Scientist: The target is an HPt domain-containing protein from an unclassified Bradyrhizobium, possibly just one domain of it, and the binder is a 92-residue minibinder.

Target sequence: MFRSDDGAVKHISESYRHLHGICGIGPTVGFSATGEAAHFAEATLMQAHHESRGLTEEEALSLKKALEHLRVVATSELRLMYQRGG

Starting binder: MSEAEYRRILSAARNANNAEGLRELRRIVAEALRRTRSPESRRILRDLLEHVDAYIRIVRRSGGGRAPPRRKAGLVFYVPIAYFLLRFDDQN

Predicted structure:
Amino acid sequence: MFRSDDGAVKHISESYRHLHGICGIGPTVGFSATGEAAHFAEATLMQAHHESRGLTEEEALSLKKALEHLRVVATSELRLMYQRGG
Amino acid sequence: MSEAEYRRILSAARNANNAEGLRELRRIVAEALRRTRSPESRRILRDLLEHVDAYIRIVRRSGGGRAPPRRKAGLVFYVPIAYFLLRFDDQN
């Protein structure tokens, strides 16, 4: 999806927009760390998005790590929210 | 997971205002999990299902009343994140 085909630019743009939304909304609903993690993931897409190209191998690995971190942080914050409230 | 499945899960989460709504959400997520083969994607969906179950238990302890708004907001926020992660996993 992200590295080297005709769809890569489209998928990068969609992913950038989605991550940007998570980054903006997170703090407003008590998920500030999730928002920060989404910001890091968004940043890994920024150059390819601006240059209208697919990701390099290095960028793809950076994105993969950033998304694994986002998953961990989002799951942890959601779990804490349920523990504190219930 | 398809975009249609995502929209259905998101709509169900937004409308999960009571125990009945949460059980419907649970059913939809469980169905998506059954169709999923990738270990990473299954973990993402299992995490989501666990949180839905925790929410159901909270609502049941309160006598089946209105679901607490903060916990619903958390689920509604989490669903788009889970979808994005599932799409990424499908590409790798």

What is the site like?

Colleague: It is a mostly helical surface. Target residues L19, I22, V29, F31, L67, A74, L78 and Y82 make much of it hydrophobic, with charged E68, R71 and R79 alongside. The binder meets it with helices 3 and 4. All the structures and outcomes here come from computational predictions of the interface, not from measurements.

Scientist: The starting binder is the current lead. How should a candidate with Y78->N rank against it?

Colleague: Below it, in predicted binding. Binder Y78, in helix 4, rests against target A74 and L78 and hydrogen-bonds to target T75. With asparagine, the model finds no reliable placement for the binder. A small polar side chain probably cannot replace the ring's hydrophobic cover, and tyrosine stays.

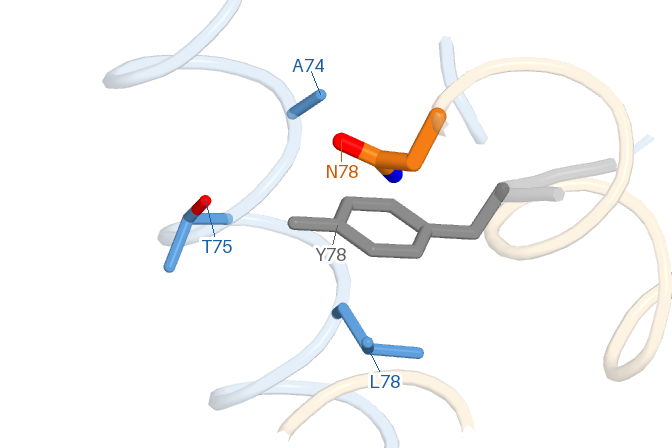
Close-up of Y78->N with target A74, T75 and L78, showing the old side chain in gray, the new one in orange and target residues in blue. Each close-up shows one of several predicted models, with close polar atoms joined by dashes; only those that persist from model to model count as bonds in the text.

Scientist: Should R71->L go into affinity maturation?

Colleague: Yes, it is predicted to boost binding. The binder's arginine, in helix 4, lies against target Y82 and G85, with hydrogen bonds involving the backbone. Leucine gives those up and settles against target M81, Y82 and G86. Methionine and a tyrosine ring plausibly suit a nonpolar neighbor better than a charged one. This becomes the current lead.

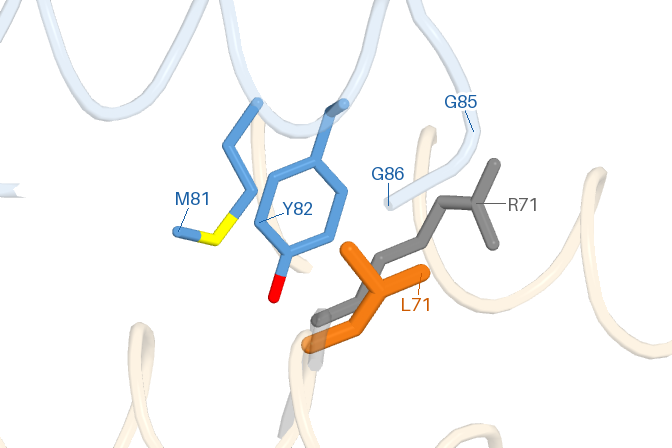
Close-up of R71->L with target M81, Y82, G85 and G86.

Scientist: Would you anticipate weaker binding from H51->I + V59->A?

Colleague: No, much stronger binding is predicted. Both lie in helix 3. Binder H51 touches target L78, whereas isoleucine reaches target R79 and Y82 as well. Position 59 has no lasting target contact with either side chain. Broader hydrophobic packing at 51 is a plausible explanation, but the substitutions are not tested apart. Both enter the current lead.

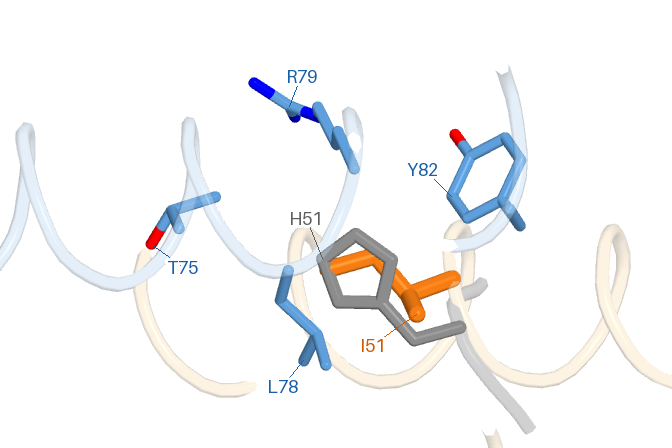
Close-up of H51->I with target T75, L78, R79 and Y82.

Scientist: Is A54->L likely to gain or lose affinity?

Colleague: It is expected to gain, and is carried forward. Binder A54, in helix 3, sits against target Y82, yet leucine only grazes target R79. Around it, binder Y55 gains a hydrogen bond to the backbone of target L78, binder I51 leaves target Y82, and binder D47 and E50 lose salt bridges to target R79. Any benefit may come from the helix resettling, since leucine's own contacts don't explain it.

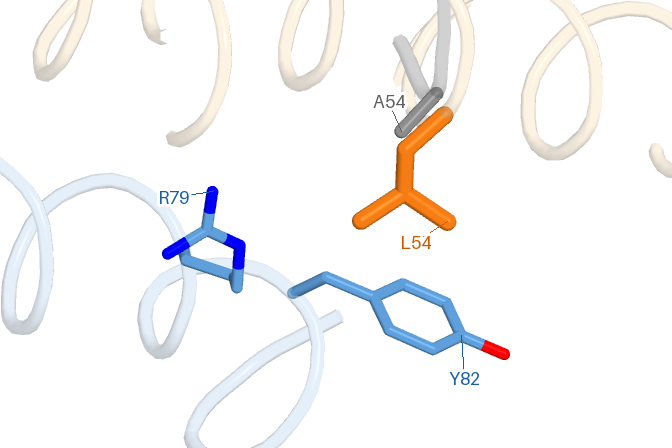
Close-up of A54->L with target R79 and Y82.

Scientist: Relative to the current lead, would I58->W + Q91->N raise or lower binding?

Colleague: Lower it sharply, by prediction, so neither is kept. In helix 3, tryptophan preserves binder I58's contact with target Y82 and adds target G85, but binder Y55 loses its hydrogen bond and binder I51 leaves target R79. Near the end of helix 4, glutamine 91 brushes target M1, F2 and H11, and asparagine only M1. The bulky ring may unseat helix 3, though its effect is not isolated.

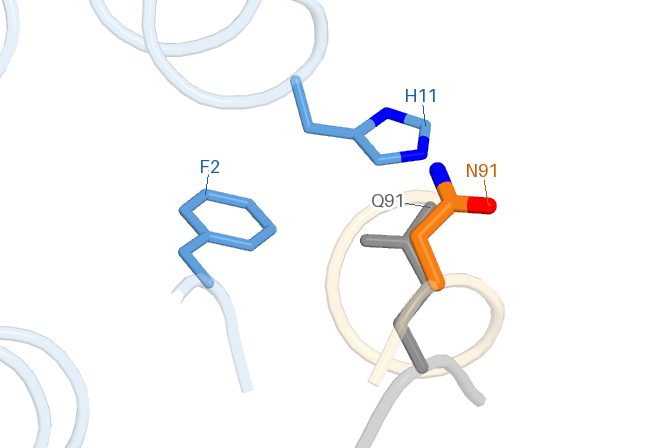
Close-up of Q91->N with target F2 and H11.

Scientist: Where would Y78->V + Q91->G rank?

Colleague: Far below the current lead in the predictions. Valine keeps target L78 and picks up target F31, but loses target A74 and the hydrogen bond to target T75. Glycine merely skims target M1. Valine may be too short to stand in for a ring, and glycine could loosen the helix end. The pair is dropped.

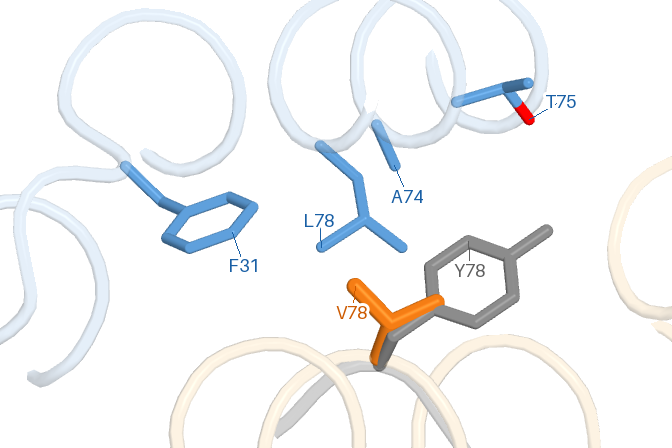
Close-up of Y78->V with target F31, A74, T75 and L78.

Scientist: Does R87->Y belong in the maturation round?

Colleague: No, it is predicted to undermine binding. In the current lead, binder R87 in helix 4 has no consistent partner. Tyrosine hydrogen-bonds to target H11, while binder I44 loses contact with target R71 and binder F77 gains target I22 and T34. Those changes don't clearly account for the decline.

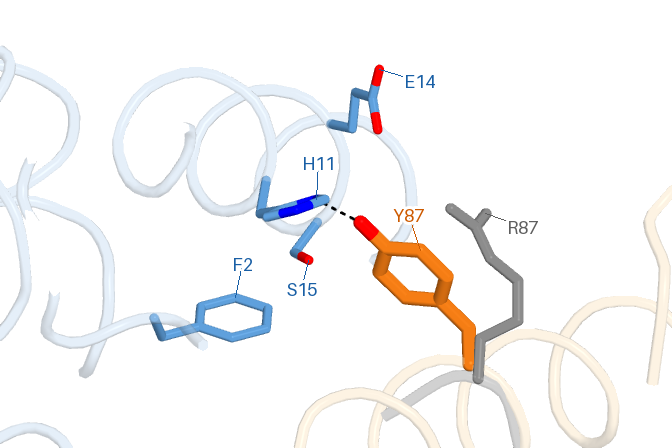
Close-up of R87->Y with target F2, H11, E14 and S15.

Scientist: Would you expect Y78->F + Q91->N to bind less well than the current lead?

Colleague: No, better binding is expected, and both substitutions are adopted. Phenylalanine holds the ring against target A74 and L78 without the hydrogen bond to target T75, while asparagine 91 has no regular target contact. This suggests that the ring matters more than its hydroxyl, although the gain belongs to the pair. Q91->N has now appeared in both a weaker and a stronger candidate, so its own effect is unclear.

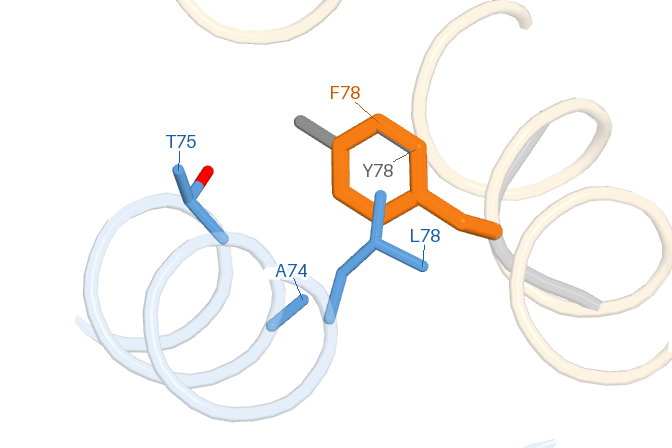
Close-up of Y78->F with target A74, T75 and L78.

Scientist: On this background, is R87->Y likely to gain or lose affinity?

Colleague: It is predicted to lose a great deal, so arginine stays. Where arginine has no fixed partner, tyrosine both hydrogen-bonds to target H11 and leans on it. Farther away, binder R70 loses its hydrogen bond to the backbone of target Y82, and binder L75 leaves target L78. Engaging that histidine may compromise the fit elsewhere.

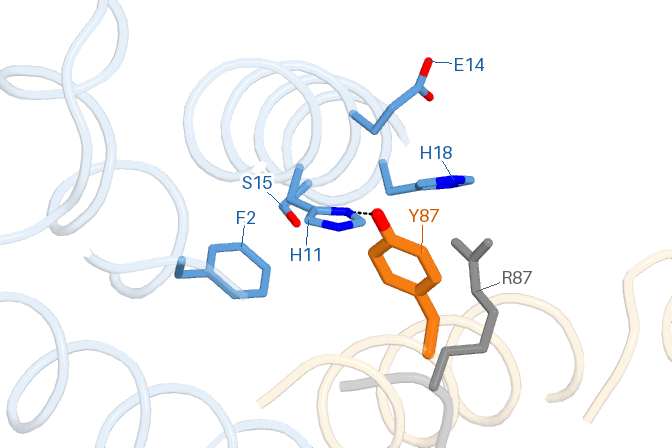
Close-up of R87->Y with target F2, H11, E14, S15 and H18.

Scientist: Would I28->E raise or lower binding?

Colleague: Neither; predicted binding is about the same. Position 28 is in binder helix 2, and neither side chain engages the target, which probably explains why the new charge matters so little. The current lead is unchanged.

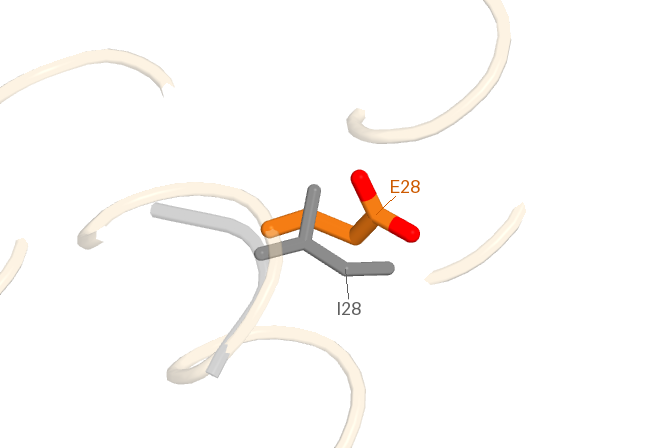
Close-up of I28->E, with no target residue near enough to draw.

Scientist: How should F77->Y + R87->E be ranked?

Colleague: Far below the current lead, as modelled. Binder F77, in helix 4, nestles among target I25, G26, V29 and F31. Tyrosine keeps those, adds target I22 and T34, and hydrogen-bonds to the backbone of that I22. However, binder Y55 loses its hold on target L78. Glutamate 87, like arginine, finds no stable partner. The hydroxyl may reposition the binder, or the charge reversal may hurt near target E14. Neither substitution is kept.

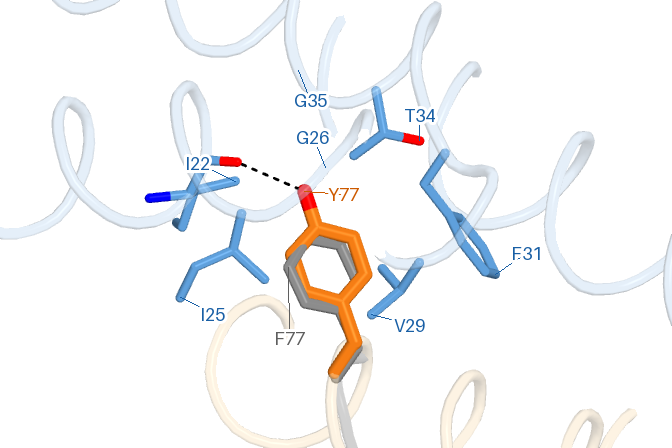
Close-up of F77->Y with target I22, I25, G26, V29, F31, T34 and G35.

Scientist: Should I58->F + F78->V go forward?

Colleague: No, the pair is predicted to weaken binding greatly. Phenylalanine 58 extends from target Y82 to G85 and G86, while valine 78 again trades target A74 for F31. Binder R70 loses its hydrogen bonds to the backbone of target M81 and Y82, and binder L71 comes off that tyrosine. Both a ring at 58 and valine at 78 recur in poor candidates, so either could be responsible.

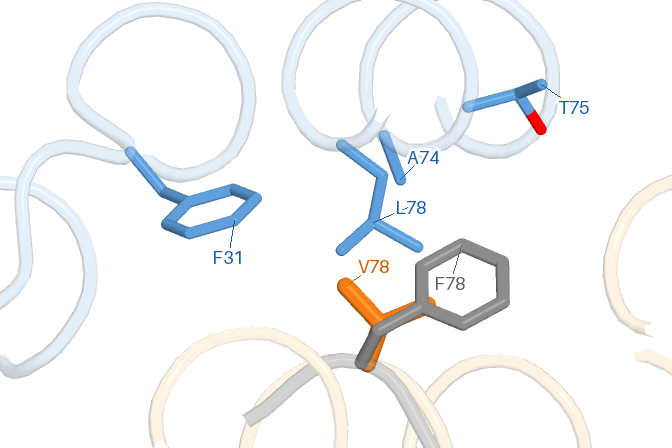
Close-up of F78->V with target F31, A74, T75 and L78.

Scientist: Do you anticipate weaker binding with L48->V + L75->V?

Colleague: Yes, far weaker in the prediction, and both leucines stay. Binder L75 in helix 4 presses against target L78, which binder L48 in helix 3 touches lightly. With both valines, no dependable binding arrangement emerges. Valine is shorter and less comfortable in helices, so the pair could weaken this contact or the binder's own fold.

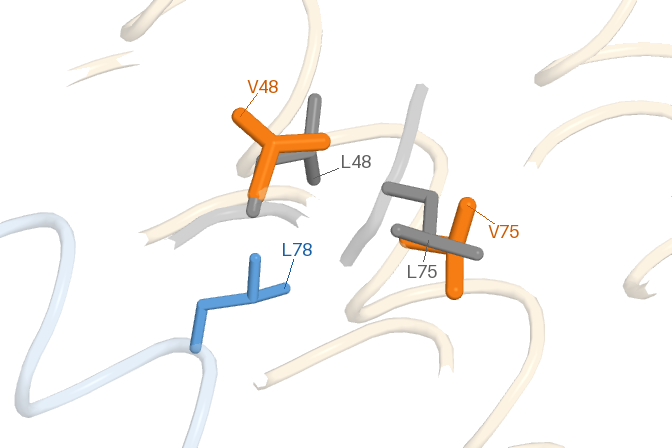
Close-up of L75->V and L48->V with target L78, the variant laid onto the earlier design's pose.

Scientist: Is I81->V likely to gain or lose affinity?

Colleague: A large loss is predicted, so it is set aside. Both side chains at this helix 4 position contact target I22, but with valine, binder Y55 loses target L78 and binder R70 loses its hydrogen bond to the backbone of target M81. Removing just a methyl group may change how the helices sit, which suggests a close fit here.

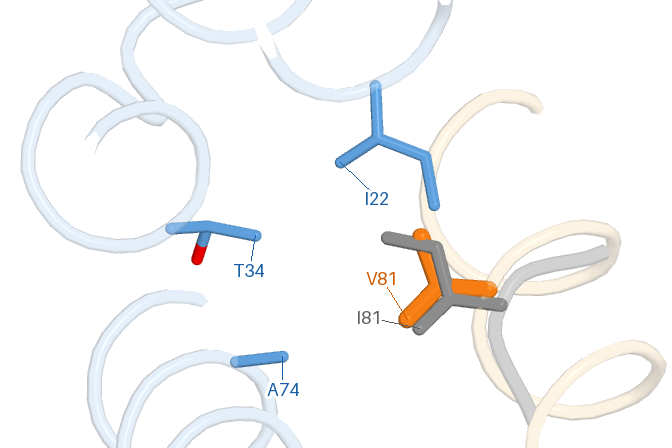
Close-up of I81->V with target I22, T34 and A74.

Scientist: Which way would F84->R move binding?

Colleague: Steeply down, according to the model. Binder F84, in helix 4, lies across target S15, H18 and L19. Arginine touches and hydrogen-bonds to that histidine but abandons the serine and leucine. A flexible, charged side chain probably covers this surface poorly compared with a flat ring. Phenylalanine remains.

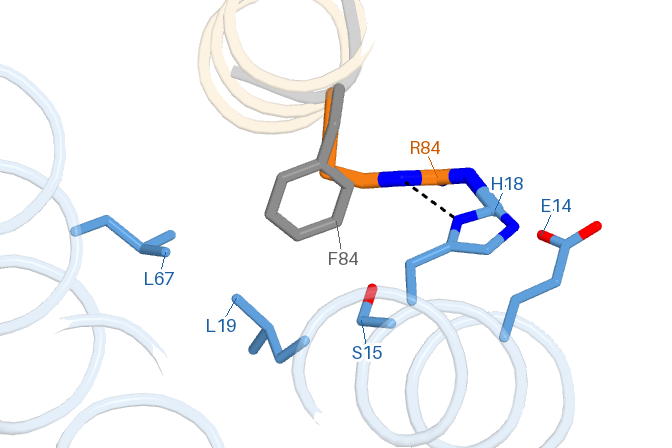
Close-up of F84->R with target E14, S15, H18, L19 and L67.

Scientist: How does G74->M + F78->R rank against the current lead?

Colleague: Below it in computed binding, so it is not adopted. Glycine 74, in helix 4, only skirts target F31, L78 and M81, whereas methionine lodges against target V29, F31 and T34. Arginine 78 keeps target A74 and hydrogen-bonds to target T75, but loses target L78. The binder shifts, taking its R43 and I44 off target R71. Either the added bulk or the charge on a hydrophobic patch could drive that movement.

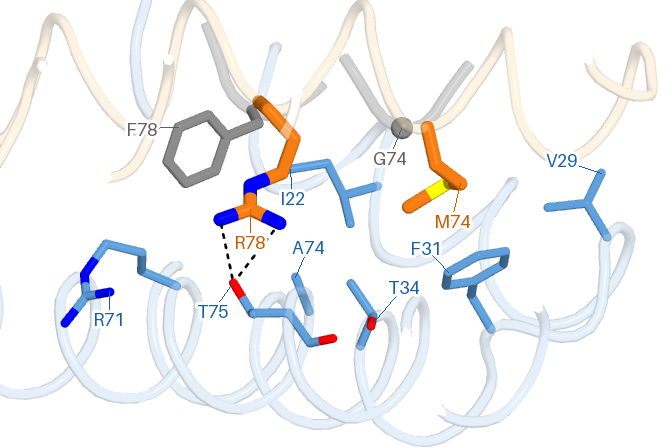
Close-up of G74->M + F78->R with target I22, V29, F31, T34, R71, A74 and T75, the old binder laid onto the new pose.

Scientist: Should R43->K + F78->K go into maturation?

Colleague: No, the predicted loss is large. Binder R43, in helix 3, forms a salt bridge with target E68 and lies against the like-charged target R71, and lysine maintains neither contact. Lysine 78 hydrogen-bonds to target T75 but gives up target A74 and L78, and the binder moves again. Losing the ring is a plausible cause, though the pair leaves that open.

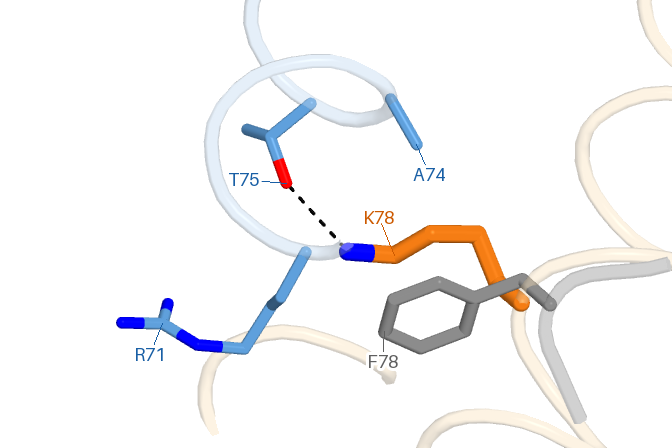
Close-up of F78->K with target R71, A74 and T75, the old binder laid onto the new pose.

Scientist: Would R61->M + L85->Q bind less well?

Colleague: Yes, much weaker binding is expected, and the current lead stands. Methionine 61 reaches target Y82, where arginine has no persistent contact. In helix 4, binder L85 rests on target L67 and R71, and glutamine exchanges that for a hydrogen bond to target E68. The binder slides, with its D47 leaving target T75. Leucine may be a hydrophobic anchor, but it is not tested alone.

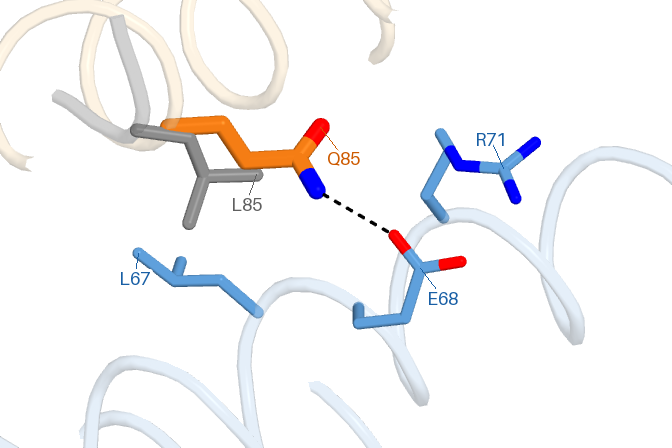
Close-up of L85->Q with target L67, E68 and R71, the old binder laid onto the new pose.

Scientist: Does R43->Q stand to gain or lose affinity?

Colleague: Neither; predicted affinity roughly holds, and arginine is retained. Glutamine drops the salt bridge to target E68 and only brushes target R71, while binder F88 gains contact with target K64. The lost attraction may be offset by relief from the neighboring positive charge. This also points toward position 78 as the trouble in the lysine pair, without proving it.

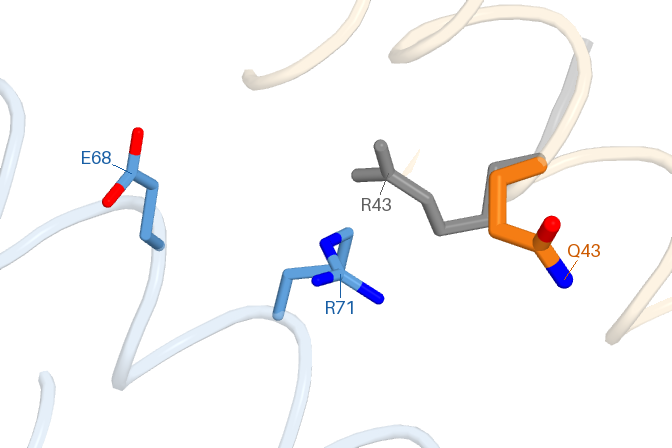
Close-up of R43->Q with target E68 and R71.

Scientist: Which design is best overall?

Colleague: The one carrying H51->I + A54->L + V59->A + R71->L + Y78->F + Q91->N. It is predicted to bind far better than the starting binder, with a confidently modelled interface.

Final binder: MSEAEYRRILSAARNANNAEGLRELRRIVAEALRRTRSPESRRILRDLLEIVDLYIRIARRSGGGRAPPRLKAGLVFFVPIAYFLLRFDDNN

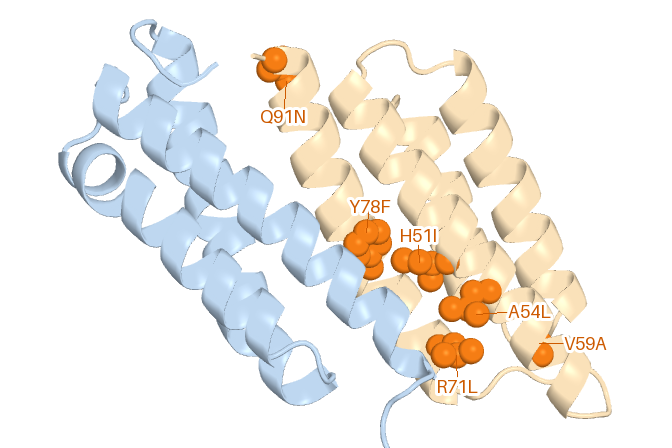
The whole final complex, with the target in pale blue, the binder in pale orange and side chains that differ from the start as orange spheres.

Scientist: What does this target want from a binder?

Colleague: The predictions favor a closely fitted hydrophobic face on helix 4. That means an aromatic ring at binder position 78 over target A74 and L78, phenylalanine at 84 over target H18 and L19, isoleucine at 81 against target I22, and leucine at 71 beside target M81 and Y82. Binder F77, L75 and L85 also look worth keeping, though the evidence comes from paired substitutions. Binder F88 covers target F2, L63 and L67 but is never varied.

On helix 3, the favored design has aliphatic side chains at 51, 54 and 58, with binder Y55 hydrogen-bonding to the backbone of target L78 and binder D47 pairing with target R71. Positions 28 and 43 tolerate the single substitutions tried.

The predictions argue against shortening the hydrophobic anchors, replacing them with polar or charged side chains, or placing tyrosine at 87, and less directly against rings at 58. New polar contacts are a poor guide by themselves, since a salt bridge from binder E50 to target R79 appears repeatedly in candidates predicted to bind worse.